Designing a nanobody against MSS4

The target is the cnidarian guanine nucleotide exchange factor MSS4.

Target sequence: MHDIIENGKNKKWVVCKLCGSKVLRPCSASHEERELFLPFMQKKKDFAGAEEHQGEILKKHWMVSDMFTFENVGFSMTVDSIKYLACADCECGPIGWHDINDKTKFYVAVERVGHQDFSQ

Starting nanobody, numbered sequentially along the chain: QLQLVESGGGLVQAGGSLRLSCTASGSTSPMGWFRQGPGKEREFVAYIDGSVGTTYYADSVKGRFTISRDNAKNTLYLQMNSLKSEDTAVYYCAAIYRKDDLEYLVWGKGTRVTVSS

Computed backbone of the complex, before any changes:
Amino acid sequence: MHDIIENGKNKKWVVCKLCGSKVLRPCSASHEERELFLPFMQKKKDFAGAEEHQGEILKKHWMVSDMFTFENVGFSMTVDSIKYLACADCECGPIGWHDINDKTKFYVAVERVGHQDFSQ
Amino acid sequence: QLQLVESGGGLVQAGGSLRLSCTASGSTSPMGWFRQGPGKEREFVAYIDGSVGTTYYADSVKGRFTISRDNAKNTLYLQMNSLKSEDTAVYYCAAIYRKDDLEYLVWGKGTRVTVSS
Repeated sequence: MHDIIENGKNKKWVVCKLCGSKVLRPCSASHEERELFLPFMQKKKDFAGAEEHQGEILKKHWMVSDMFTFENVGFSMTVDSIKYLACADCECGPIGWHDINDKTKFYVAVERVGHQDFSQ
Repeated sequence: QLQLVESGGGLVQAGGSLRLSCTASGSTSPMGWFRQGPGKEREFVAYIDGSVGTTYYADSVKGRFTISRDNAKNTLYLQMNSLKSEDTAVYYCAAIYRKDDLEYLVWGKGTRVTVSS
């Protein structure tokens, strides 16, 4: 775990576990612990639909304050003020969580994404 | 998927002008211009709200750059006047695209602008 955090930020590229698409650059997000409910991972965009009550509480997140920090992100429809985040390339998610009433907080669940060096 | 294709970049002397274009392959949404200079992080340049057409600019470009949009052509423009060497960057178009019930942040590949003194 400490091999992915440096100075409270993501040390590595945050990538989609399924397709490898880059989601966040190194050092672009803050590690935060917050209990957030996320539906179980799905490949379809209906992860906020009739099955939203099936999921888990996740505690470890990458937080960004501006959506243009993302290299790649999709947002679900709003349910009870929440938008879920997904990979825009493969539409797999939810990988994250956003309350539309708090425009400066976008969370990506550490356990739902990959962490990879692209050294050059 | 929505594709954004920027064009109009090039080499220009300080004080000159360029017009950048960004053509979207699908329905429009809020769109904007961002840039990344050498060794710098990507920064906001200008944004146009798709619903009412309100424009927003970074302080560093106000009065020199003008963002506009041709909805019939799905094209976003950036008119850049009185260019300075610090405007040298790769310029990126960005948009929010809605497909089904999801919204997507989409980036173009960028167009290079070099301002020589």

Every verdict on binding here comes from a predicted score, and the structures too are computed rather than measured.

The first step changes L105→A in the nanobody's CDR3 loop, and the modelled interaction gets much weaker. Leucine rests against target F68, F70 and V73 and shares a backbone hydrogen bond with V73. With alanine there is no reliable pose, probably because a methyl group cannot fill this hydrophobic site.

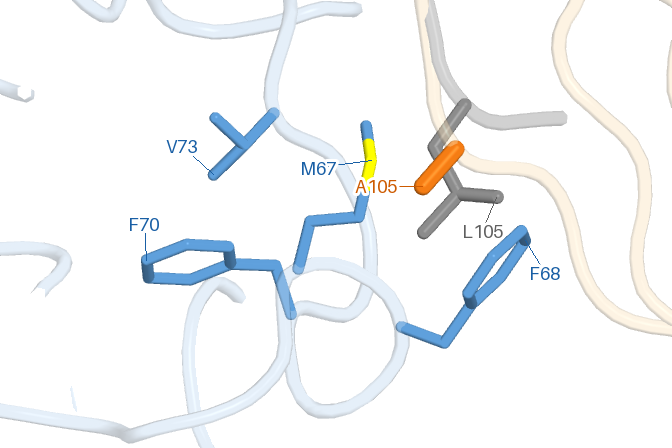
Binder L105→A near target M67, F68, F70 and V73, with the old side chain gray, the new one orange and target residues blue. Here and below, any dashes link polar atoms that lie close in one sampled model; the discussion ignores those that don't recur across predictions.

Pairing D100→E with L105→F in the binder is far inferior by the score. D100 has no steady partner to lose, whereas phenylalanine may be too bulky for leucine's site. The complex cannot be placed confidently, and this step cannot separate the two changes.

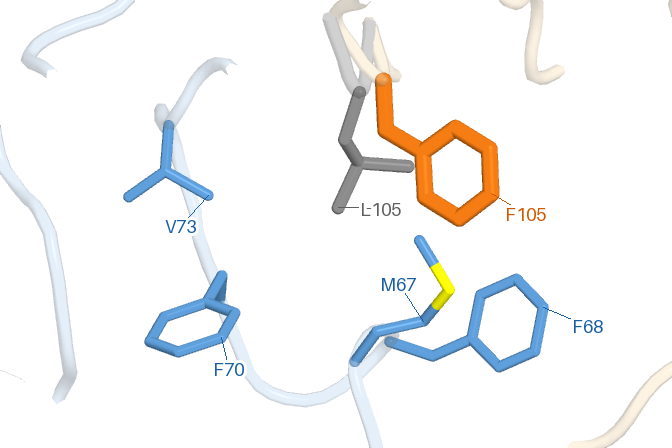
Binder L105→F near target M67, F68, F70 and V73.

Binder D101→P with L105→V underperforms badly in silico. D101 contacts target M77 and hydrogen-bonds to it through the backbone. Proline lacks an amide hydrogen and constrains the loop, while valine has less reach than leucine, so either could explain why no dependable pose emerges.

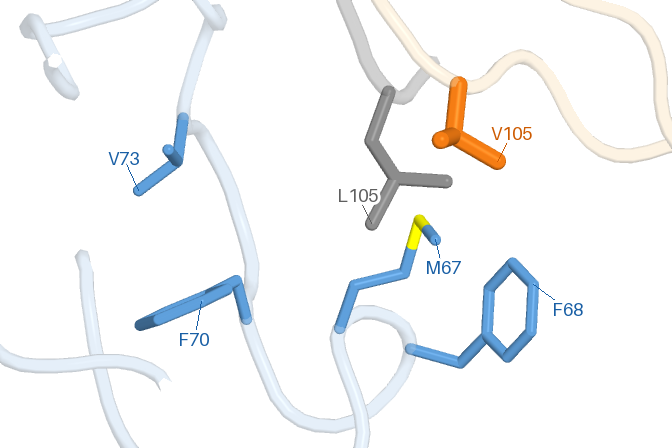
Binder L105→V near target M67, F68, F70 and V73.

The CDR3 change E103→Q is predicted to be tolerated, without gain, so the starting design remains the incumbent. Glutamine keeps the backbone hydrogen bond to target F75 but gives up glutamate's packing there and its salt bridge to target K83. The charge pair therefore seems dispensable.

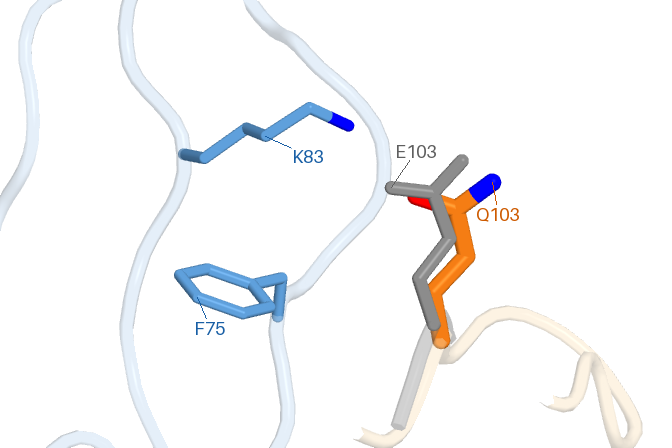
Binder E103→Q beside target F75 and K83.

With K99→D and L105→Q in the binder, the modelled interaction becomes far weaker and the pose uncertain. K99 has no consistent contact in the incumbent. Its charge reversal may matter, but a likelier cost is placing a polar amide among target F68, F70 and V73.

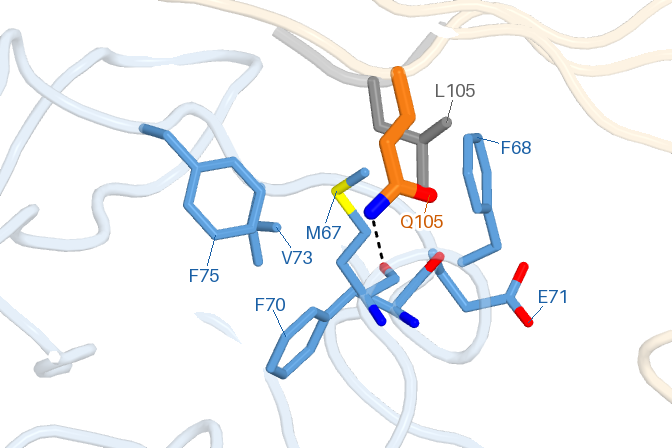
Binder L105→Q with target residues including F68, F70 and V73.

The next step combines binder L102→I and L105→D and is predicted to be severely damaging. L102 lies against target S76, but the variant has no trustworthy pose for comparison. Isoleucine is a conservative replacement, so suspicion falls mainly on burying aspartate's charge in the nonpolar site of L105.

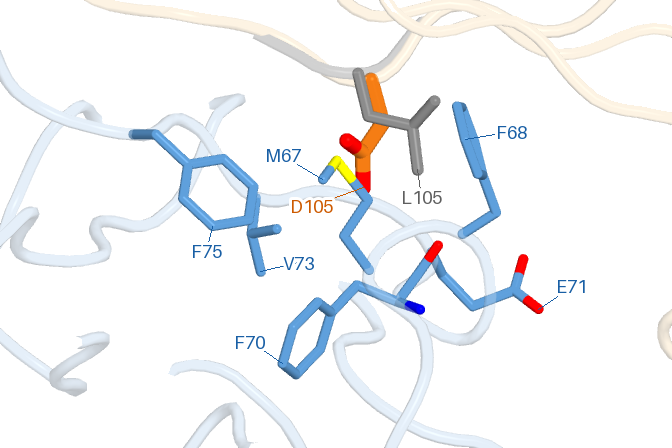
Binder L105→D with target residues including F68, F70 and V73.

I96→D, early in CDR3, is markedly inferior by the score. Isoleucine leans on target M67, and with aspartate the nanobody finds no convincing placement. A carboxylate is costly to strip of water, and methionine presumably offers little in return.

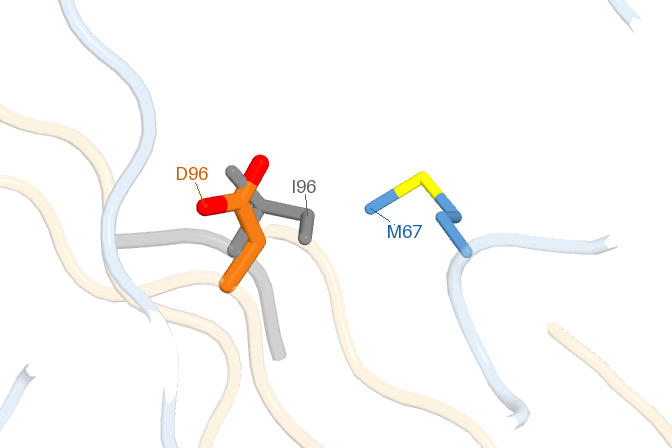
Binder I96→D beside target M67.

Binder E103→G underperforms by a wide margin in silico. Glutamate's contacts with target F75 and K83 give way to an uncertain pose. Since glutamine is tolerated, the trouble is probably glycine's flexibility, which could loosen the backbone pairing with F75.

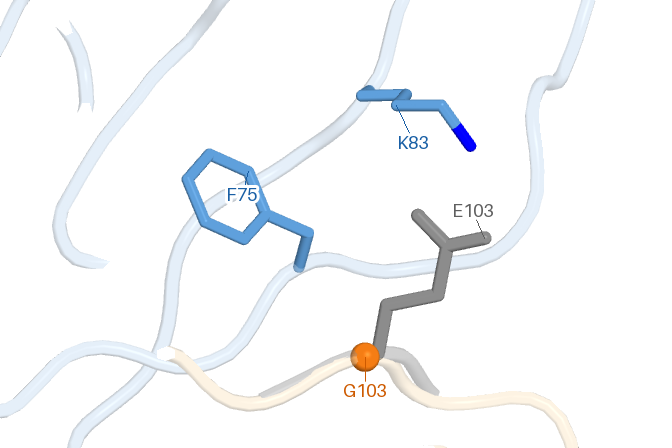
Binder E103→G beside target F75 and K83.

Together, binder A94→D and D101→Y make the modelled interaction much weaker. A94, at the base of CDR3, sits against target F68, and D101 against target M77, but the variant settles into no clear pose. Forcing a charge against the F68 ring is a plausible cause, though tyrosine may contribute.

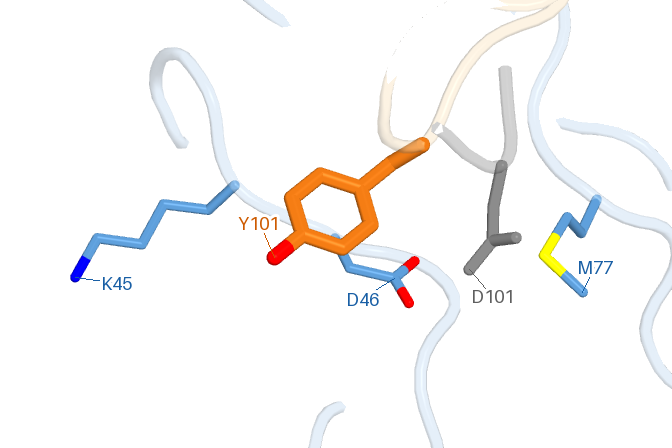
Binder D101→Y near target K45, D46 and M77.

In CDR1, S29→L with P30→I outperforms the incumbent in silico, and both changes are carried forward. Neither position holds a steady target contact before or after, so the contacts do not explain the gain, and neither change can be credited alone.

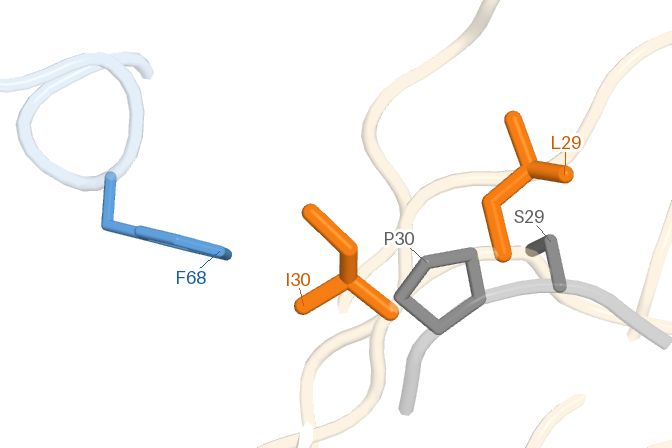
Binder S29→L and P30→I with target F68.

On this new incumbent, L102→G is predicted to be advantageous and is kept. Leucine's packing against target K45 and S76 is replaced by a glancing contact with target F75, while binder K99 gains a salt bridge to target E91. Glycine may let the loop adopt a shape that brings these charges together.

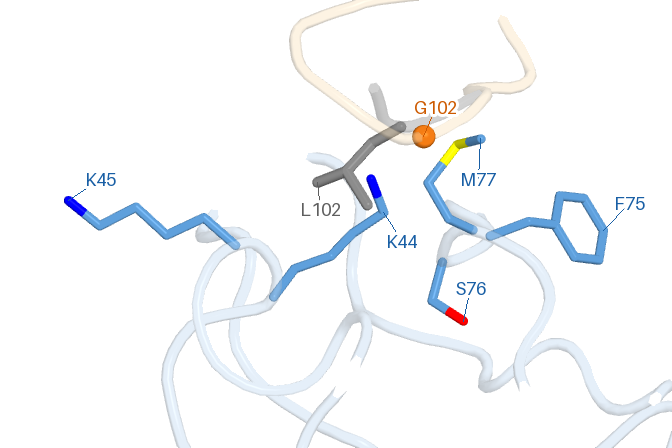
Binder L102→G near target K44, K45, F75, S76 and M77.

Binder I96→W is far inferior by the score. Isoleucine contacts target M67 and F68, and tryptophan also reaches target V73 and F75, but binder L105 loses its packing against V73. The large ring seems to crowd a valuable neighbour, so extra contacts need not mean a better fit.

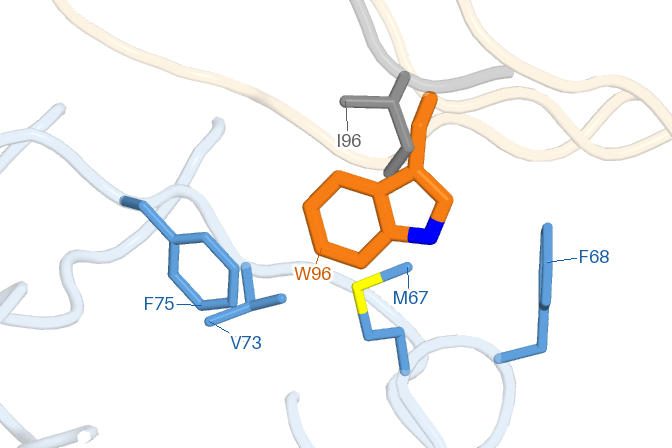
Binder I96→W among target M67, F68, V73 and F75.

Combining binder D101→Y and E103→K is predicted to be highly damaging. Tyrosine only grazes target K44 and M77, where aspartate packs against M77, and lysine retains the backbone bond to target F75. A positive charge near target K83 may be unfavourable, but the tyrosine could also be responsible.

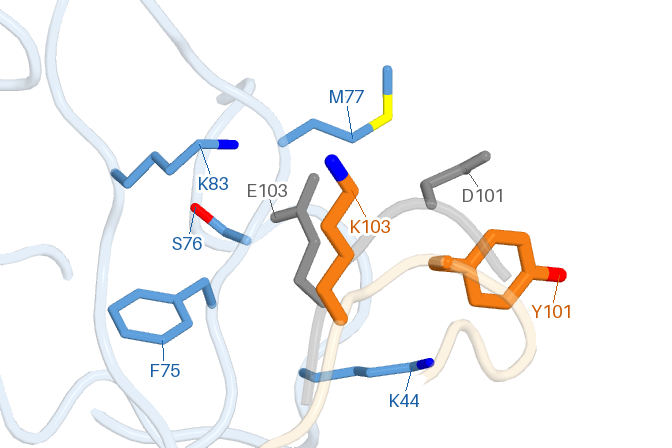
Binder D101→Y and E103→K near target K44, F75, M77 and K83.

Binder D101→M leaves the modelled interaction about as strong as before and is not adopted. Packing against target M77 fades to light contact with it and its neighbour S76, suggesting that this side chain contributes little.

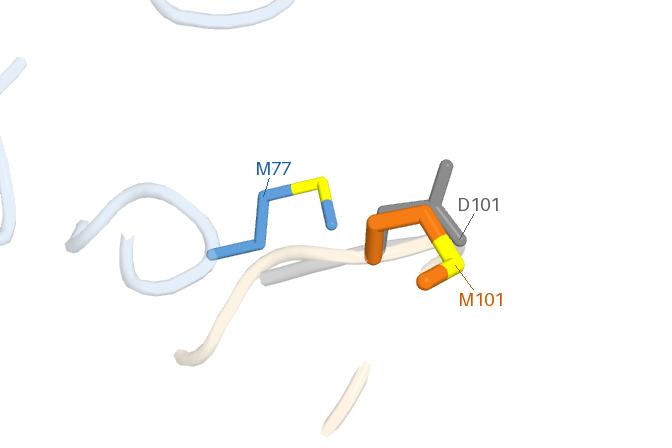
Binder D101→M beside target M77.

Made alone, binder L105→F underperforms heavily in silico. Leucine's fit against target F68, F70 and V73 is replaced by no credible pose. Phenylalanine is thus enough to cause the loss, which implies that the site selects for shape as well as hydrophobicity.

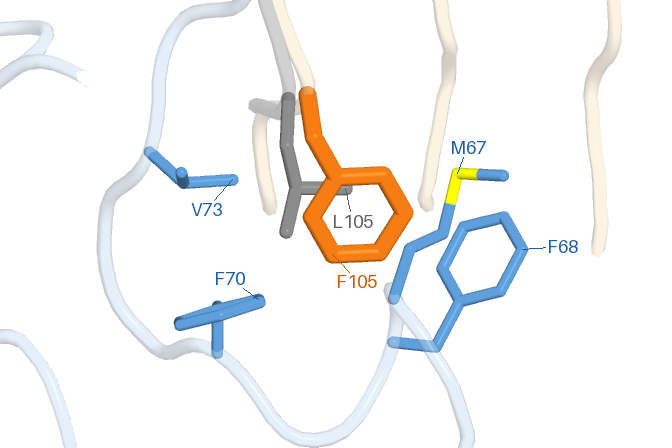
Binder L105→F, laid onto the earlier design's pose, near target M67, F68, F70 and V73.

The CDR1 change I30→E is level with the incumbent by the score, and isoleucine stays. A faint contact with target F68 becomes an equally faint one with target M67, and binder Y47 comes to rest on F68. Acceptance of such different side chains suggests a position at the rim of the interface.

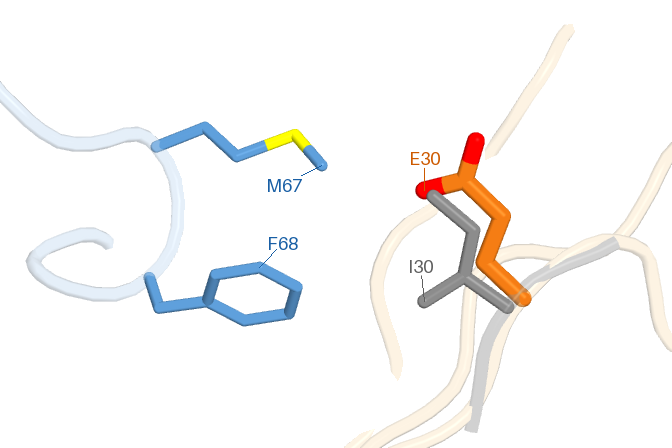
Binder I30→E near target M67 and F68.

With Y104→N in CDR3, the modelled interaction gets stronger, and the variant becomes the incumbent. Tyrosine lies against target G74, A88 and E91, whereas asparagine keeps the A88 contact and hydrogen-bonds to target K44. A compact amide appears to suit these charged surroundings, even though binder D101 loses its packing against target M77.

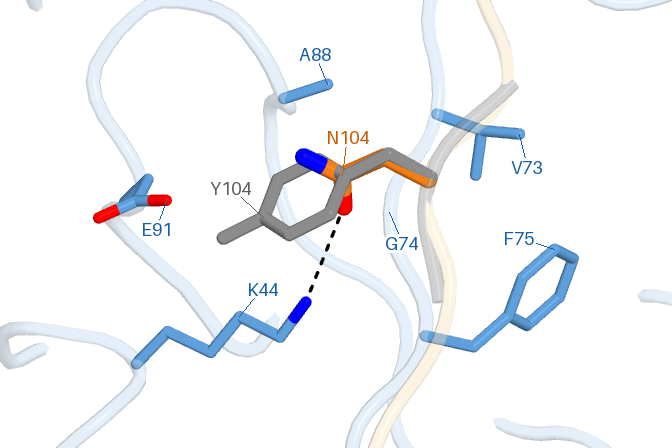
Binder Y104→N with target residues including K44, G74, A88 and E91.

Binder D101→K with G102→V is greatly inferior by the score. Both positions go from light contact to packing, lysine against target M77 and valine against target K45 and G74, yet binder E103 loses its salt bridge to target K83. That loss is tolerated in E103→Q, so valine's restriction of the loop may matter more, although neither change is tested alone.

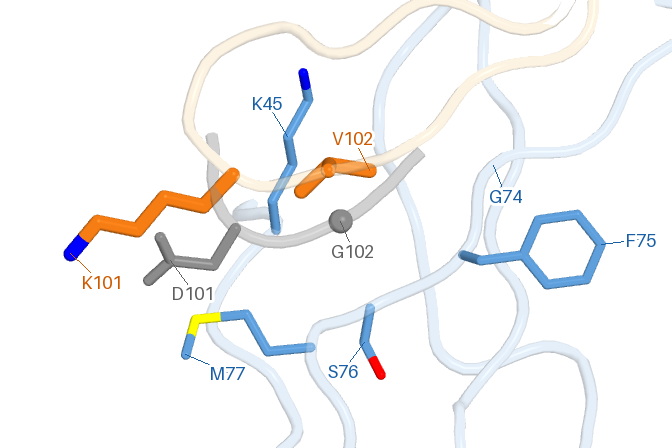
Binder D101→K and G102→V with target residues including K45, G74 and M77.

The best design carries S29→L, P30→I, L102→G and Y104→N. It far outperforms the start in silico, and its interface is predicted with confidence.

Final sequence: QLQLVESGGGLVQAGGSLRLSCTASGSTLIMGWFRQGPGKEREFVAYIDGSVGTTYYADSVKGRFTISRDNAKNTLYLQMNSLKSEDTAVYYCAAIYRKDDGENLVWGKGTRVTVSS

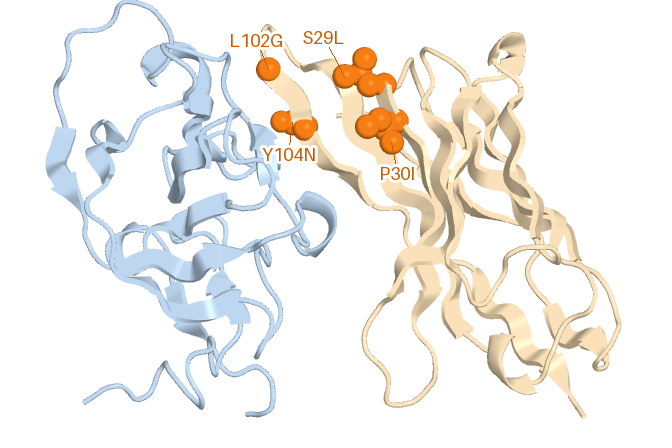
The final complex, with the target pale blue, the binder pale orange and side chains that differ from the start as orange spheres.

The predictions favor a binder that covers the target's hydrophobic patch of M67, F68, F70 and V73 with closely fitting nonpolar side chains. Binder L105 and I96 are central, with F34, A94 and W107 also gathered around target F68. Every variant replacing L105 or I96 fares far worse, so charge and aromatic bulk are best avoided at both, as are smaller side chains at 105.

Backbone hydrogen bonds from binder positions 103 and 105 hold CDR3 along the target strand at V73 and F75. Position 103 accepts glutamate or glutamine but not glycine, and lysine is suspect. On either side, the predictions prefer glycine to leucine at 102, and at 104 an asparagine that reaches target K44. Salt bridges from binder R42, K99 and E103 to target E71, E91 and K83, respectively, flank this core. The binder's L29 and I30 are favored as a pair for reasons the contacts leave open, while positions 30 and 101 each allow some variation.